Student: The target is a response regulator from Bacteroidota: MKQILVVDDEKLVREGIQEALADEGYAVYTASNGNEAIKALQVFVPDVIITDIIMPEADGIEVLLHAKKLQPKPRIIAISGGGRISANDHLATARKLGADVILTKPFSIETLLEAIEKQ

The starting nanobody, numbered sequentially, is: QVQLVESGGGSVQPGESLRLSCQASGRDFSDYEMAWYRQAPGKQRELVARIGSLGRIKYGDSAWGRFTISRDNTRNTVYLQMTSLNVEDTAVYYCNGKRTQLGRGLETYNYWGRGTQVTVSS

A model of the two together, with the target as the first chain:
Amino acid sequence: MKQILVVDDEKLVREGIQEALADEGYAVYTASNGNEAIKALQVFVPDVIITDIIMPEADGIEVLLHAKKLQPKPRIIAISGGGRISANDHLATARKLGADVILTKPFSIETLLEAIEKQ
Amino acid sequence: QVQLVESGGGSVQPGESLRLSCQASGRDFSDYEMAWYRQAPGKQRELVARIGSLGRIKYGDSAWGRFTISRDNTRNTVYLQMTSLNVEDTAVYYCNGKRTQLGRGLETYNYWGRGTQVTVSS
């Protein structure tokens, strides 16, 4: 059973992803900010990290930097808030920092499941 | 703005088979979790089977071992192959399409077909 860490500061999004992925049979852990995520990563290495890269206190990039150094390296899915803002700079940065997949909101849960399972 | 149209229902005798089809209209069929539900007279609607776009399948208790769900994303169609039918399978069968989308929060779009009658009688 794959273990997934979901990092997002917005409670409804975080809990919604957790519920949707738990329904699919994943073991889902959550963190509400980057510091909480990094502390969790000190005690376990998930198979997949799903993290919003645009969070207050600039935490998303730091989660990426920390996760990139883990052994074995988890699959890293970066989420951008998207919309009309210039998210392209954040996406390029996330990919350079080791994100395996970048998803721009809005996206379907089916798209997220594909990102989790396919290379 | 998805429309779902079921077909393949009808009357059969116990032990026979039927194949139900559900044609979806609209865009982004591959983003939908598709499902078959059924409702017998006097009972609540119950899950028969569901299938995600990656082929993850979950069967309801009533379908165990007798029914097979499948999908063809190129034809926007989901199927239910029913075998070894018995009288308890008599129901209206509904196609369901669900898309859950993450934007500012989770949004769930849920669409239902009109249903197709399956009657199993000797």

All structures and binding effects here are computed, not measured.

What does replacing the nanobody's Leu102 with Trp do to binding?

Tutor: It greatly weakens predicted binding. This CDR3 leucine rests against target Val13, Ile17, Lys105 and Phe107, pairing backbones with Phe107. The mutant has no reliable pose, suggesting tryptophan is too bulky.

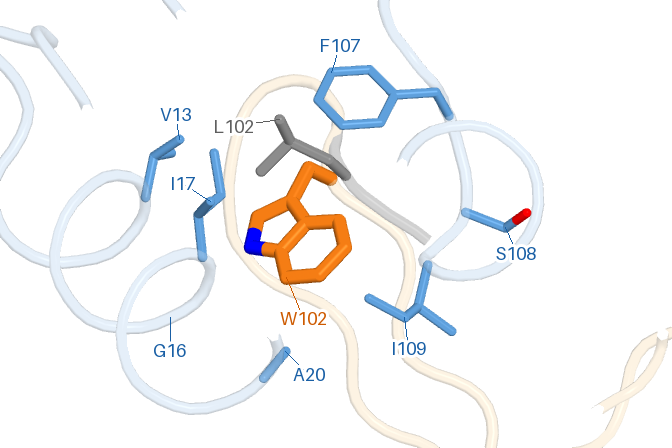
Leu102 to Trp near target Val13, Ile17 and Phe107, with the old side chain gray, the new orange and target residues blue. Here and below, any dashes link polar atoms that lie close in one sampled model; a bond that most other predictions lack is treated as absent in the text.

Student: With Gly52 to Glu, Arg99 to His and Gly103 to Leu, is binding tightened or loosened?

Tutor: Loosened sharply, by the look of the prediction. The original residues only graze the target: Gly52 at Glu110, Arg99 at Ser108, and Gly103 at Lys105 and Pro106. No convincing complex forms, perhaps because the glycine sites lack room, but no single replacement can be blamed.

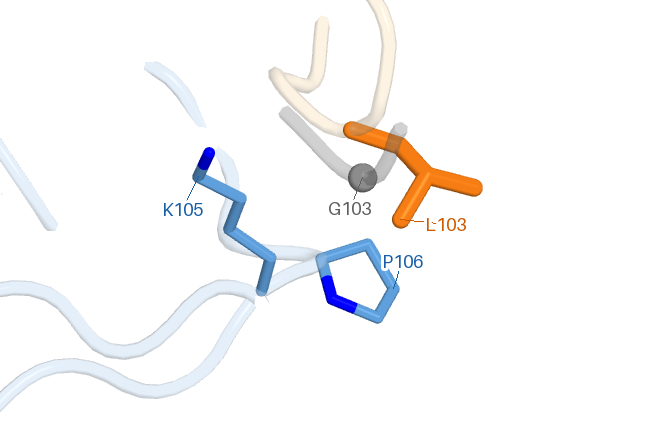
Gly103 to Leu beside target Lys105 and Pro106.

Student: Do Glu33 to Gln, Arg99 to His and Arg104 to Pro improve binding?

Tutor: No; modelled binding is neither better nor worse. Gln33 removes a negative charge near target Glu24 and Glu110, but binder Asp31 loses target Ser108, and binder Ser53 loses its backbone hydrogen bond to Glu110. These effects may cancel. Positions 99 and 104 remain peripheral.

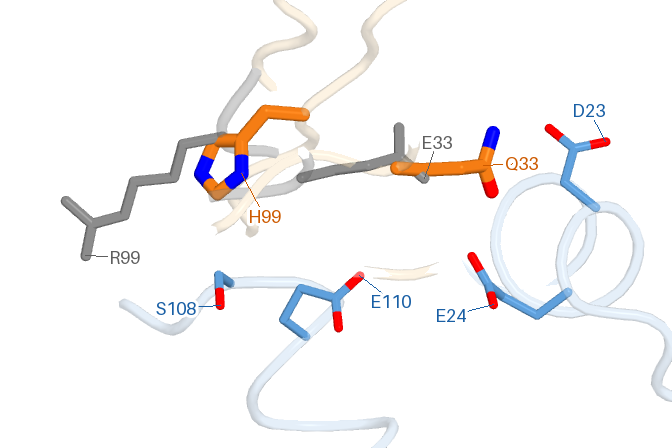
Glu33 to Gln and Arg99 to His, with target Asp23, Glu24, Ser108 and Glu110.

Student: In the model, does Lys58 to Tyr tighten or loosen the complex?

Tutor: It loosens it. This CDR2 lysine hydrogen-bonds to the backbone of target Asp23, and the mutant's placement is uncertain. A flexible, positive side chain probably suits that acidic edge better than a ring.

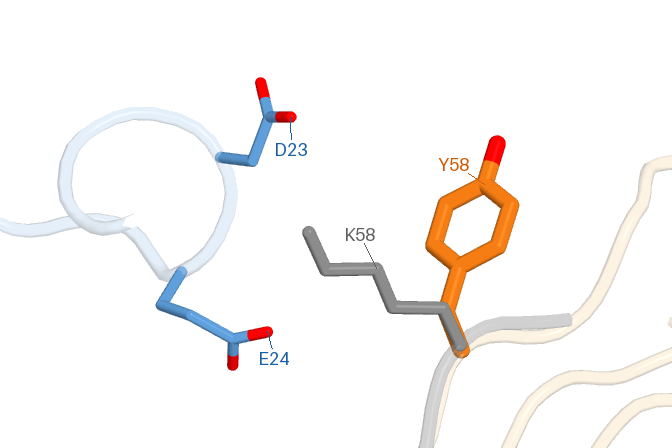
Lys58 to Tyr, overlaid on the incumbent's pose near target Asp23 and Glu24.

Student: What does Asp31 to Thr do?

Tutor: It weakens predicted binding. Asp31, in CDR1, touches and hydrogen-bonds to target Ser108. Threonine yields no dependable pose, and may be unable to reproduce the carboxylate's bond.

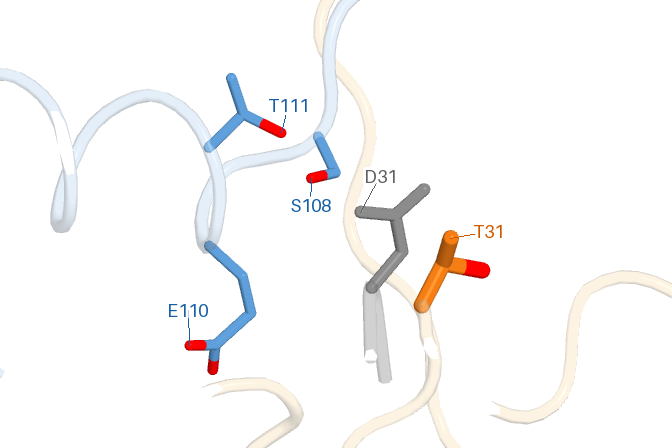
Asp31 to Thr near target Ser108, Glu110 and Thr111.

Student: With Leu54 to Asp, is binding tightened or loosened?

Tutor: Much loosened, the model suggests. This CDR2 leucine lies against target Leu113, Glu114 and Lys118. The mutant finds no clear pose, plausibly because nearby target glutamates repel aspartate.

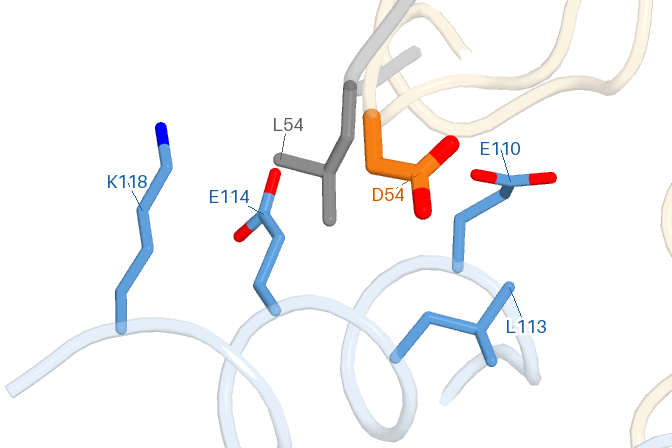
Leu54 to Asp, overlaid on the incumbent's pose near target Glu110, Leu113, Glu114 and Lys118.

Student: Is Asp31 to Glu with Ser53 to Leu and Gly105 to Asp an improvement?

Tutor: No, a large predicted regression. Binder Asp31 and Ser53 hydrogen-bond to target Ser108 and Glu110 respectively, while Gly105 skims target Val13. The mutant cannot be placed reliably. Losing serine's small hydroxyl side chain may contribute, though this mutant doesn't isolate it.

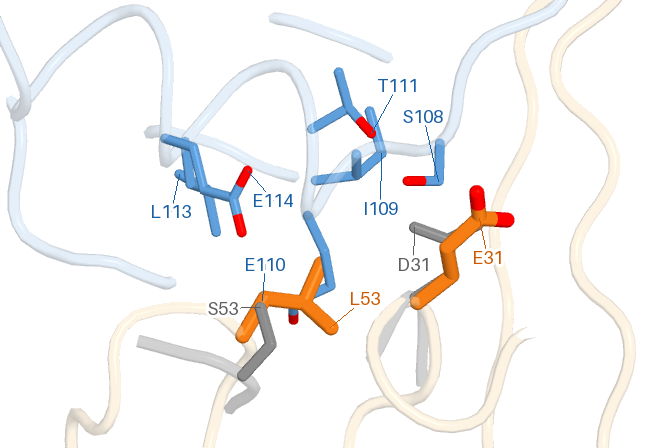
Ser53 to Leu and Asp31 to Glu, overlaid on the incumbent's pose near target Ser108 and Glu110.

Student: Does Arg56 to Gly tighten or loosen the modelled complex?

Tutor: It loosens it greatly. This CDR2 arginine forms a salt bridge with target Glu117 and hydrogen-bonds to target Tyr26 and the Glu24 backbone. Glycine has no side chain to do this, which likely explains why no trustworthy pose emerges.

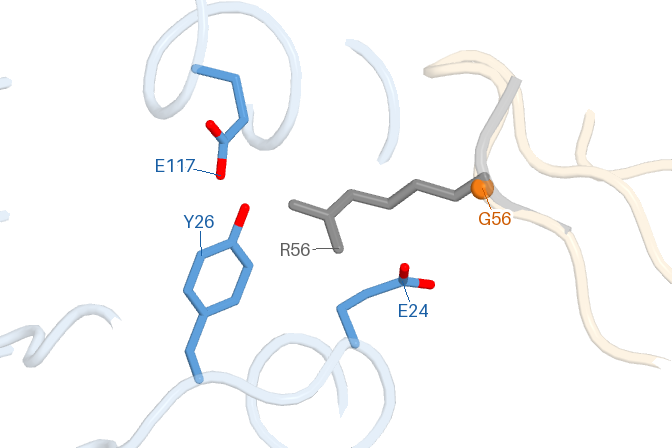
Arg56 to Gly, overlaid on the incumbent's pose near target Glu24, Tyr26 and Glu117.

Student: What does Gln101 to Leu do to binding?

Tutor: It greatly strengthens predicted binding. Glutamine leans on target Pro106, whereas leucine settles against Ser108, and its CDR3 neighbour Leu102 gains contact with target Ile109. The nonpolar side chain may seat the loop better. This mutant replaces the starting design as the incumbent.

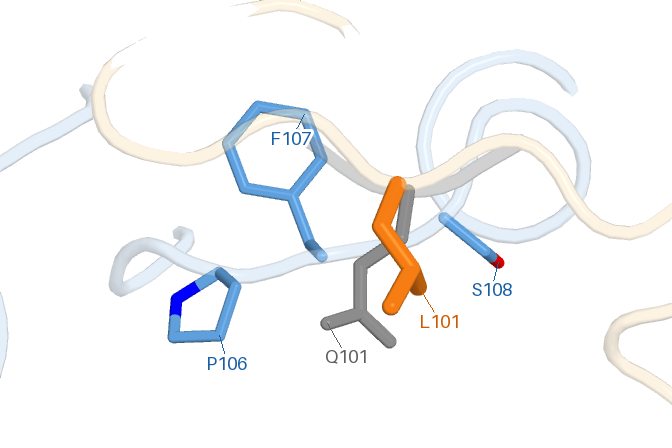
Gln101 to Leu beside target Pro106, Phe107 and Ser108.

Student: With Asp31 to His, Leu101 to His and Gly103 to Ile, is binding tightened or loosened?

Tutor: Loosened severely, going by the prediction. Binder Asp31 and Leu101 both engage target Ser108, and Gly103 brushes target Val13 and Pro106. No credible pose remains. Disruption around Ser108 or crowding at position 103 could be responsible.

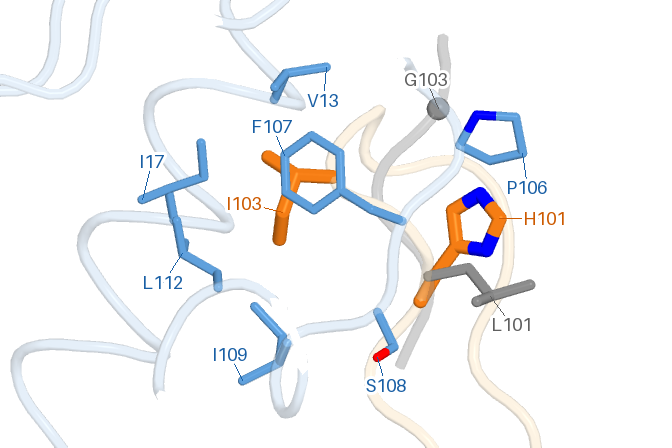
Gly103 to Ile and Leu101 to His, overlaid on the incumbent's pose near target Val13, Pro106 and Ser108.

Student: Does Tyr32 to Lys improve binding?

Tutor: No; predicted binding holds steady. Both side chains at this CDR1 position scarcely reach target Glu110. Binder Leu102 and Leu106 pick up contacts with target Ala20 and Glu19 without evident benefit, so the incumbent stays.

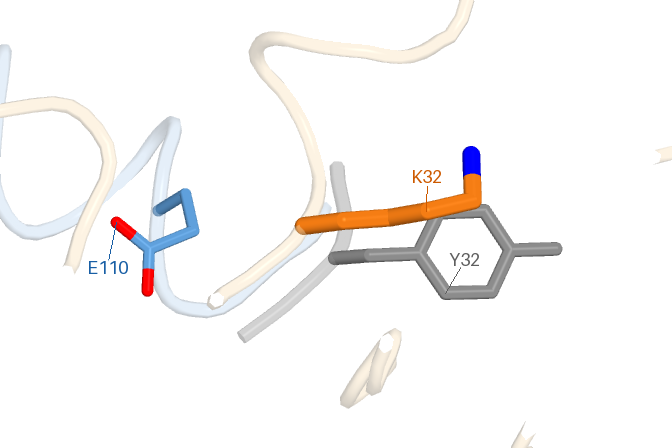
Tyr32 to Lys near target Glu110.

Student: In the model, does Ser53 to Arg tighten or loosen the complex?

Tutor: It loosens it drastically. This CDR2 serine hydrogen-bonds to target Glu110 through both backbone and side chain. Arginine gives no settled pose despite its complementary charge, so fit probably matters more here.

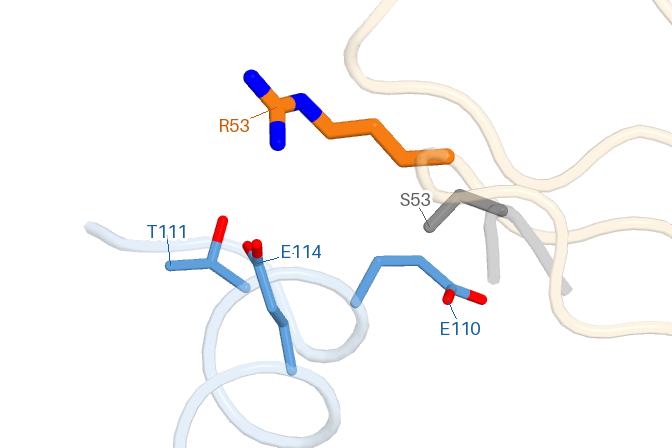
Ser53 to Arg near target Glu110, Thr111 and Glu114.

Student: What does Leu102 to Phe do?

Tutor: It greatly weakens computed binding. Phenylalanine keeps leucine's contacts and adds target Val13, Gly16 and Ser108, but binder Thr100 no longer nestles against target Ile109. The ring may strain the loop's fit even while touching more surface.

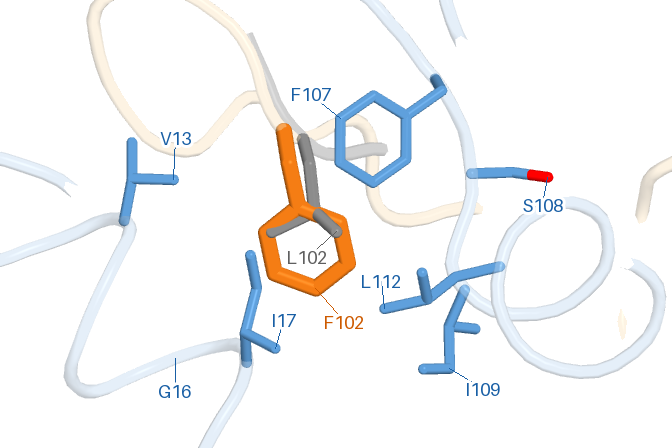
Leu102 to Phe among target Val13, Gly16, Ile17, Phe107 and Ile109.

Student: With Leu102 to Ile, is binding tightened or loosened?

Tutor: Tightened, by the look of the model, making this the incumbent. Both isomers contact target Ile17, Phe107 and Ile109 and keep the backbone bond to Phe107. The contacts don't explain the gain, though isoleucine's branching near the backbone might favor an extended conformation.

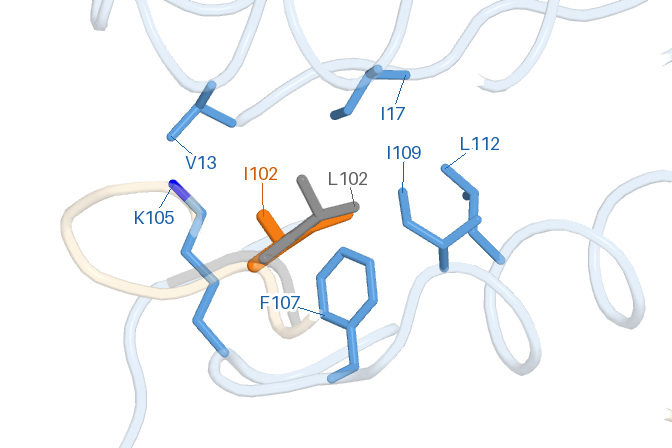
Leu102 to Ile among target Val13, Ile17, Phe107 and Ile109.

Student: Are Asp31 to Gln, Lys58 to His and Ile102 to Tyr together an improvement?

Tutor: No, a large computed regression. Gln31 still hydrogen-bonds to target Ser108, but His58 loses target Asp23. Tyr102 spreads onto target Val13 and Gly16, while binder Thr100 loses its backbone bond to target Ile109. This echoes the other aromatics at 102, although the blame may be shared.

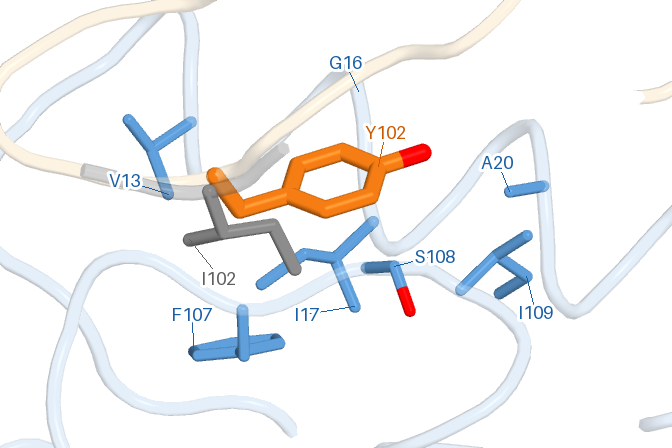
Ile102 to Tyr among target Val13, Gly16, Ile17, Phe107 and Ile109.

Student: Does Tyr32 to Arg tighten or loosen the modelled complex?

Tutor: It loosens it. Arginine, like tyrosine, only grazes target Glu110, and binder Leu54 gains contact with target Glu117. These contacts don't explain why arginine hurts when lysine is tolerated.

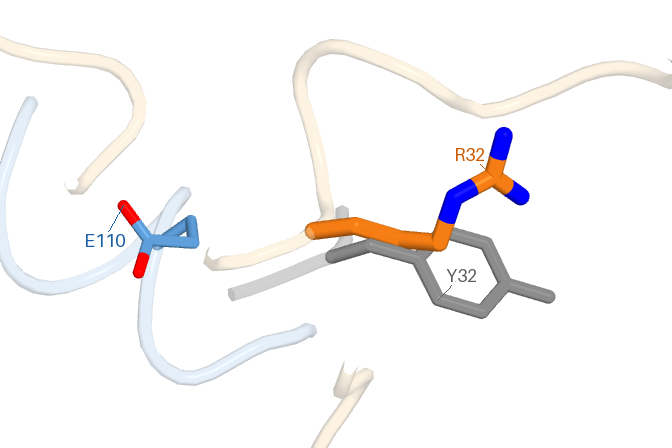
Tyr32 to Arg near target Glu110.

Student: What do Ser53 to Tyr, Leu54 to Arg and Thr100 to Leu do?

Tutor: They weaken predicted binding. Tyr53 trades hydrogen bonds with target Glu110 for broader packing, Arg54 keeps target Leu113 but loses Glu114, and Leu100 still holds target Ile109. Binder Arg56 also loses a salt bridge to target Glu24, and Lys58 its bond to target Asp23. The added packing apparently cannot repay those polar losses.

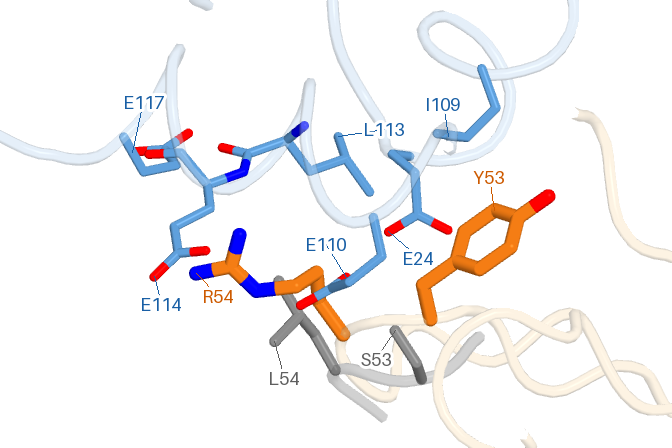
Ser53 to Tyr and Leu54 to Arg near target Glu24, Glu110 and Leu113, with the incumbent overlaid on the mutant's pose.

Student: With Leu54 to Gly, Thr100 to Ile and Leu106 to Val, is binding tightened or loosened?

Tutor: Tightened, the prediction suggests, so all three are kept. Gly54 exchanges packing against target Leu113 and Glu114 for a backbone hydrogen bond to Glu114. Ile100 preserves the backbone bond and packing with target Ile109, offering a more hydrophobic partner, while Val106 eases away from target Val13 and Gly16. None can be credited alone.

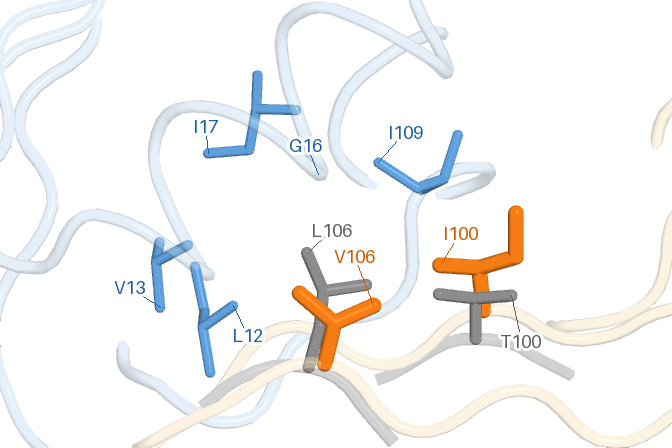
Thr100 to Ile and Leu106 to Val, with target Val13, Gly16 and Ile109.

Student: Which design is best overall?

Tutor: The one carrying Gly54, Ile100, Leu101, Ile102 and Val106, predicted to bind far better than the start, with a confidently modelled interface: QVQLVESGGGSVQPGESLRLSCQASGRDFSDYEMAWYRQAPGKQRELVARIGSGGRIKYGDSAWGRFTISRDNTRNTVYLQMTSLNVEDTAVYYCNGKRILIGRGVETYNYWGRGTQVTVSS

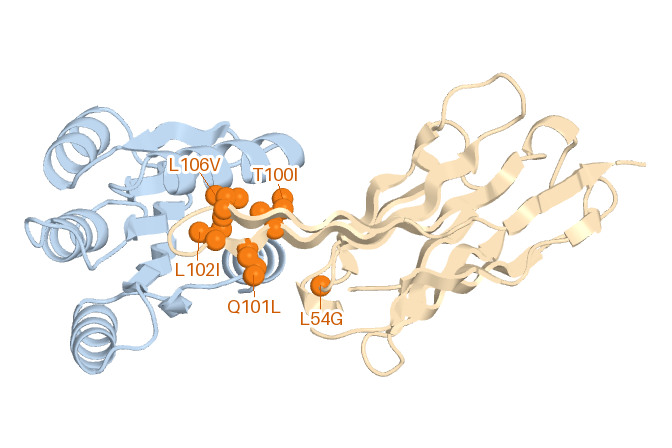
The final complex, with the target pale blue, the binder pale orange and side chains that differ from the start as orange spheres.

Student: What does this target want from a binder?

Tutor: The predictions favor aliphatic side chains at CDR3 positions 100 to 102, with backbone bonds to target Phe107 and Ile109. Leucine suits 101, and isoleucine suits 102, against target Val13, Ile17, Phe107 and Ile109.

Around that core they favor polar anchors: Asp31 for target Ser108, small Ser53 for target Glu110 and Glu114, and positive Arg56 and Lys58 for target Glu24 and Asp23. Position 54 can be glycine, at least alongside Ile100 and Val106. They argue against aromatics at 102, bulk at 53, negative charge at 54 and removing those anchors, and more tentatively against enlarging Gly103.